The target is a Cthe-2314-like HEPN domain-containing protein from Enterococcaceae.

Target sequence: MFKNSLMYFNEKTKVDEVKLLLQTYDQLDKEKDKNEIYGLEGKLITIMKERIYSRYLRVAKECLKLRNDNFGFMLMSVNCILIELFYQLENGIDKTNDHVSNNKIEDAFKVVIPKLNSDFNKKTGLSFYKDVRCKLIHQAQTNKNVALSNETPTMIYPYKAGGYTVYNPELFFYQIEKIYKELFDEALNQNNKLLKCNIIEKVRNIAFKG

Starting binder sequence: GVEDAIRLAARIYLGGESSEEGVRQLAEAAKRYPDNEKFQPLAELGYRAMSPENQRLFERFLAQ

All structures and outcomes here are computed predictions, not measurements.

Problem: Is the R7V mutant predicted to bind more tightly than the starting design?

Solution: No, predicted binding is essentially unchanged. In binder helix 1, R7 forms a salt bridge with target D33. Valine gives this up and rests against target E36 as the pose shifts, which may offset the loss. The starting design remains the incumbent.

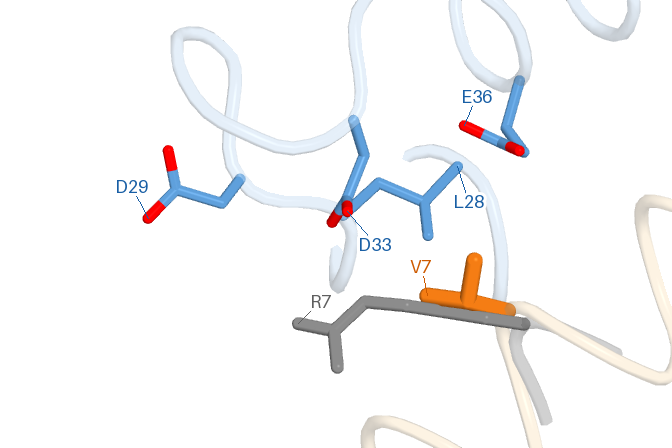
R7V near target L28, D29, D33 and E36, with the old side chain gray, the new one orange and target residues blue. Only one of the repeated predictions is pictured each time, with dashes for its possible hydrogen bonds; the text follows the consensus of the predictions, so the two can differ.

Problem: Does A10V raise predicted binding?

Solution: It does, greatly. A10, in binder helix 1, only grazes target T24, whereas valine packs against target E36 and L40. The larger nonpolar side chain probably fills space that alanine leaves empty. Binder K38 also gains a hydrogen bond to target Q27. This mutant becomes the incumbent.

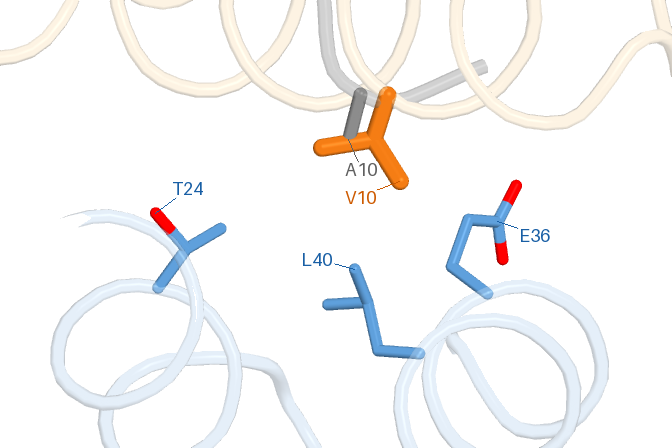
A10V with target T24, E36 and L40.

Problem: After R60E, does modelled binding go down?

Solution: No, it stays about level. Neither side chain at this position in binder helix 4 keeps contact with the target, which likely explains why reversing the charge matters so little. A new contact between binder E44 and target M1 brings no evident benefit, and the incumbent stays.

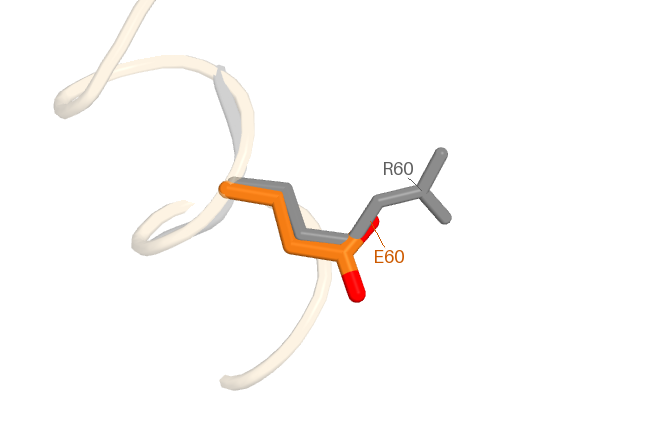
R60E, with no target residue close enough to be drawn.

Problem: Does L45N help or harm predicted binding?

Solution: It harms it. L45, in binder helix 3, lies against target E17. Asparagine only brushes target E17 and L20, and binder L14 loses its contact with target L40. The smaller, polar side chain seems to cover this patch less well. The replacement is dropped.

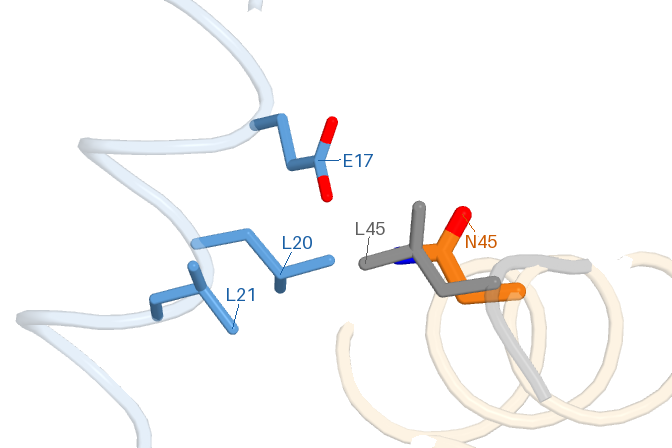
L45N beside target E17, L20 and L21.

Problem: Is L42E expected to favor binding or disfavor it?

Solution: It disfavors it, heavily. In the incumbent, L42 of helix 3 meets target L20; with glutamate, the binder cannot be placed confidently on the target. Burying a charge against a hydrophobic neighbor is a plausible cost. L42 stays.

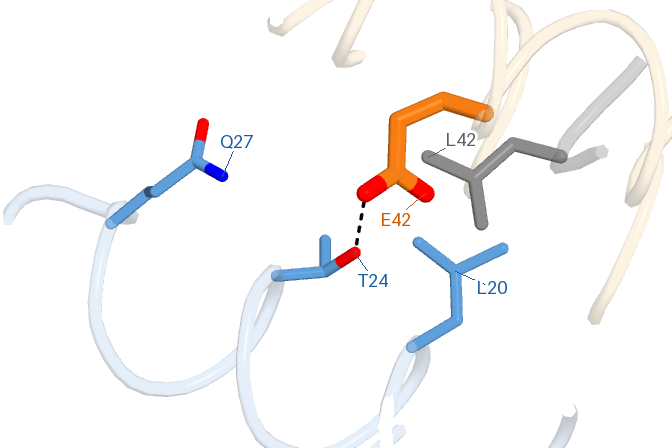
L42E with target L20, T24 and Q27.

Problem: Is the K38Q mutant predicted to bind more tightly than the incumbent?

Solution: Yes, predicted binding is tighter. K38, in binder helix 3, hydrogen-bonds to target Q27. Glutamine keeps that partner, adds a hydrogen bond to target T24 and packs against target Q23. Its amide can both donate and accept hydrogen bonds, which probably suits this neutral polar patch. Meanwhile, target E17 trades a hydrogen bond with binder Y13 for a salt bridge with binder R48. The incumbent is now A10V+K38Q.

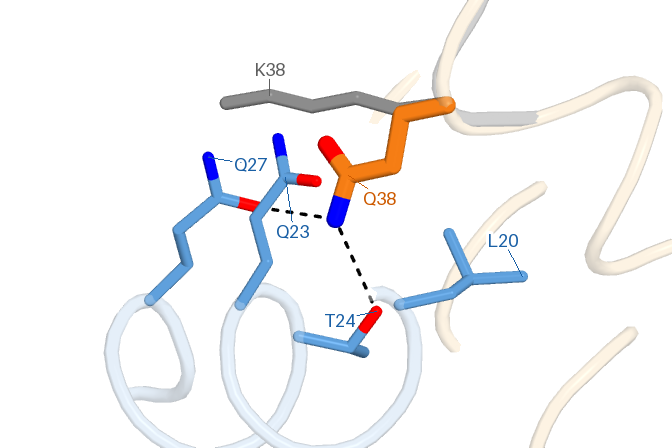
K38Q among target L20, Q23, T24 and Q27.

Problem: Does V10L raise computed affinity?

Solution: It doesn't; the prediction is about flat. Leucine keeps valine's contacts from helix 1 to target E36 and L40 and also reaches target L28. There appears to be room for it, but the extra contact yields no clear gain. V10 is retained.

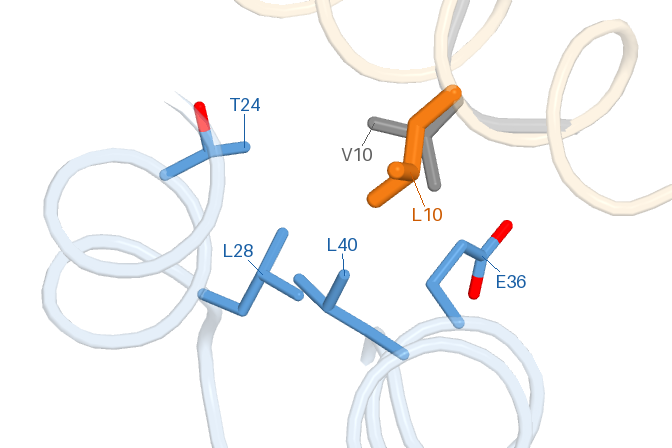
V10L with target T24, L28, E36 and L40.

Problem: Does predicted binding fall after E44W?

Solution: Yes, it falls. Neither glutamate nor tryptophan at this position in binder helix 3 touches the target consistently, so the contacts do not explain the decline. The incumbent keeps E44.

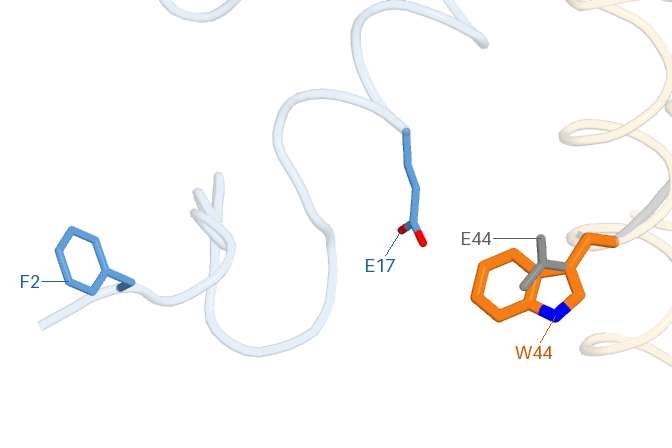
E44W shown with target F2 and E17.

Problem: Put plainly, does R7N help or harm modelled binding?

Solution: It harms it severely. The salt bridge from helix 1 to target D33 is removed, and no reliable bound arrangement emerges. That loss alone seems insufficient, since R7V is tolerated in the starting design. Asparagine may lack valine's compensating nonpolar packing, though the two are tested in different backgrounds. R7 stays.

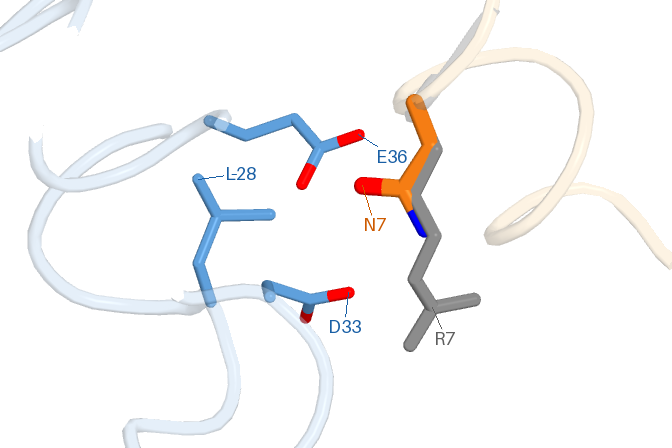
R7N laid onto the incumbent's pose, with target L28, D33 and E36.

Problem: Does L42Y favor or disfavor binding in the prediction?

Solution: It strongly disfavors it. Binder L42 sits against target L20 and T24, and with tyrosine the binder's placement becomes uncertain. The rigid aromatic ring is probably too bulky for the space between helix 3 and the target. The incumbent stands.

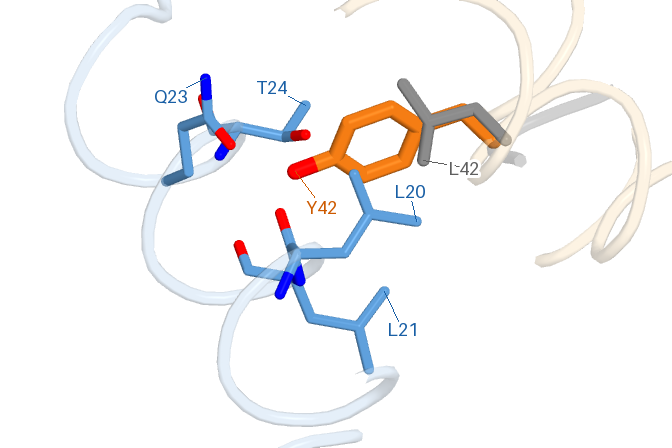
L42Y laid onto the incumbent's pose, with target L20, L21, Q23 and T24.

Problem: Is the L42M mutant expected to hold the target more tightly than the incumbent?

Solution: No; predicted binding is far weaker. Methionine keeps leucine's contact with target T24 but loses the one with target L20. Being hydrophobic is apparently not enough here: a flexible, unbranched chain may fail to reproduce the fit of leucine's forked tip. The replacement is set aside.

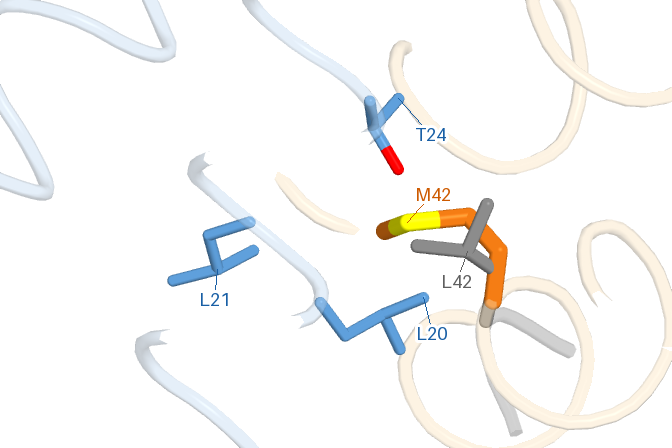
L42M beside target L20, L21 and T24.

Problem: Does L42I raise predicted binding?

Solution: It doesn't; it lowers it sharply. Where leucine packs against target L20 and T24, isoleucine merely skims target L20 and L21. Other contacts rearrange: binder Q38 shifts its packing from target Q23 to Q27, binder E44 meets target M1, and target E17 loses its salt bridge with binder R48 while regaining a hydrogen bond with binder Y13. The two side chains are isomers, so shape is the likely cause, with isoleucine branching nearer the backbone. L42 remains.

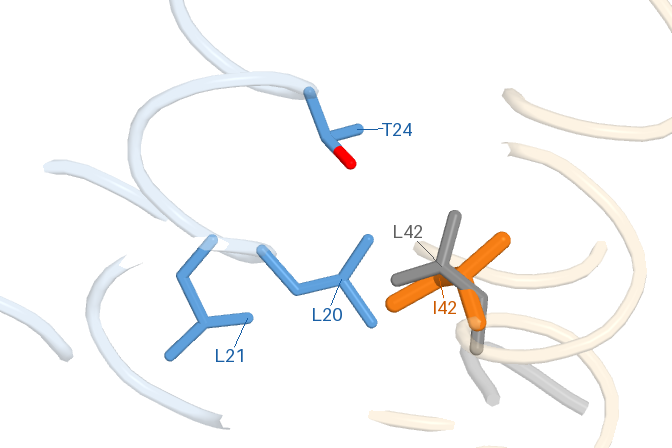
L42I beside target L20, L21 and T24.

Problem: After R11P, does computed affinity go down?

Solution: Yes, a long way. R11, in binder helix 1, lies along target E36 and forms a salt bridge with it. The proline mutant has no dependable docked position. Proline removes the charge and lacks a backbone hydrogen-bond donor, so it may also distort the helix. The incumbent is unchanged.

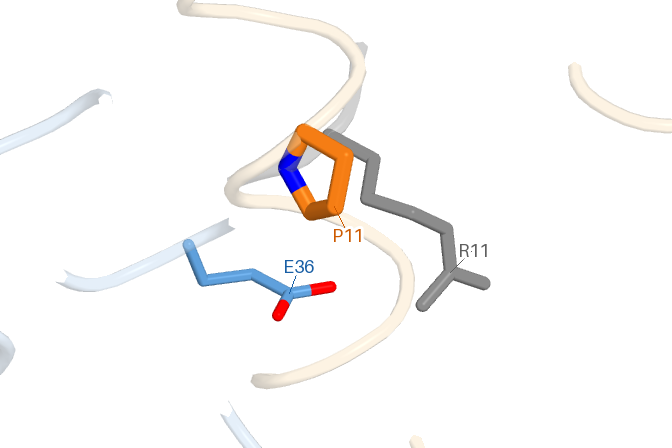
R11P laid onto the incumbent's pose, with target E36.

Problem: Is R11H predicted to help binding or harm it?

Solution: It harms it, though less than proline does. Arginine's packing and salt bridge with target E36 vanish, and histidine finds no lasting contact in their place. Shorter and mostly uncharged at neutral pH, it probably lacks both the reach and the attraction. R11 is kept.

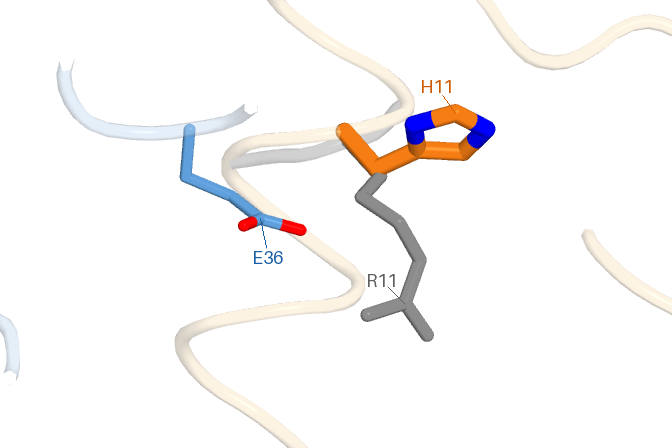
R11H near target E36.

Problem: Does G16M favor or disfavor modelled binding?

Solution: It favors it. G16, in the binder loop after helix 1, has no persistent contact with the target, while methionine packs against target N35 and E36. Its long, flexible side chain seems to extend the interface onto surface that glycine cannot reach. The replacement joins the incumbent.

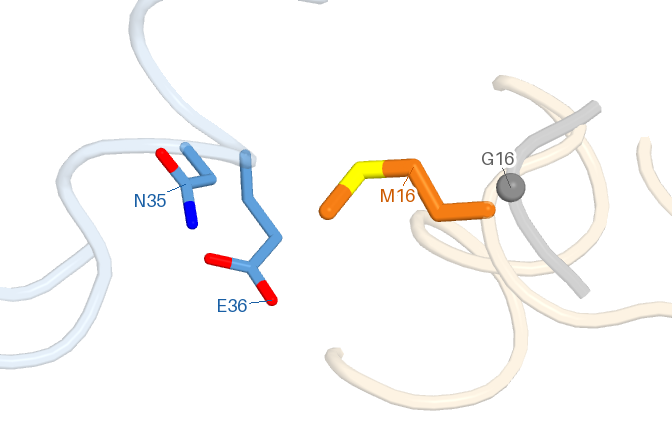
G16M with target N35 and E36.

The best design overall is A10V+K38Q+G16M, which ranks far above the start and has a confidently predicted interface.

Final binder sequence: GVEDAIRLAVRIYLGMESSEEGVRQLAEAAKRYPDNEQFQPLAELGYRAMSPENQRLFERFLAQ

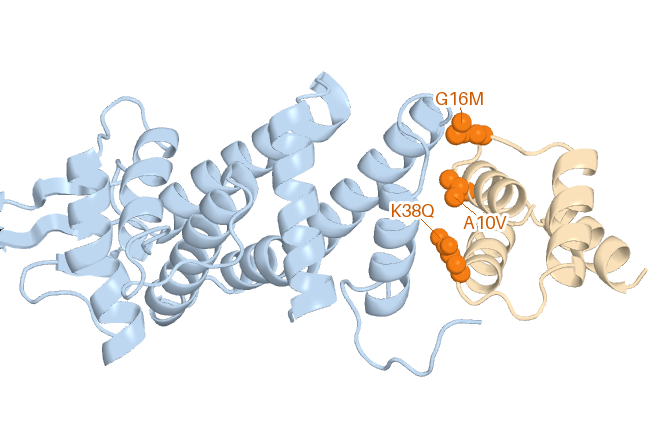
The whole final complex, with the target pale blue, the binder pale orange and the side chains changed by A10V+K38Q+G16M as orange spheres.

Against this target, the predictions favor close nonpolar packing bordered by matched polar partners. On binder helix 1, position 10 suits valine or leucine against target E36 and L40, while binder Y13 and L14 cover target L40, K43 and their neighbors. Arginine is preferred at position 11, pairing with target E36. Binder R7 pairs with target D33, although valine is tolerated there in the starting design. Methionine at loop position 16 adds packing against target N35 and E36.

On binder helix 3, the predictions favor glutamine at 38 for hydrogen bonds to target T24 and Q27, and leucine at 45 against target E17, which also pairs with binder R48. Position 42 appears the most exacting, calling for leucine against target L20 and T24. The choices to avoid are a charged, aromatic or differently shaped side chain at 42, asparagine at 7 or 45, proline or histidine at 11, and tryptophan at 44.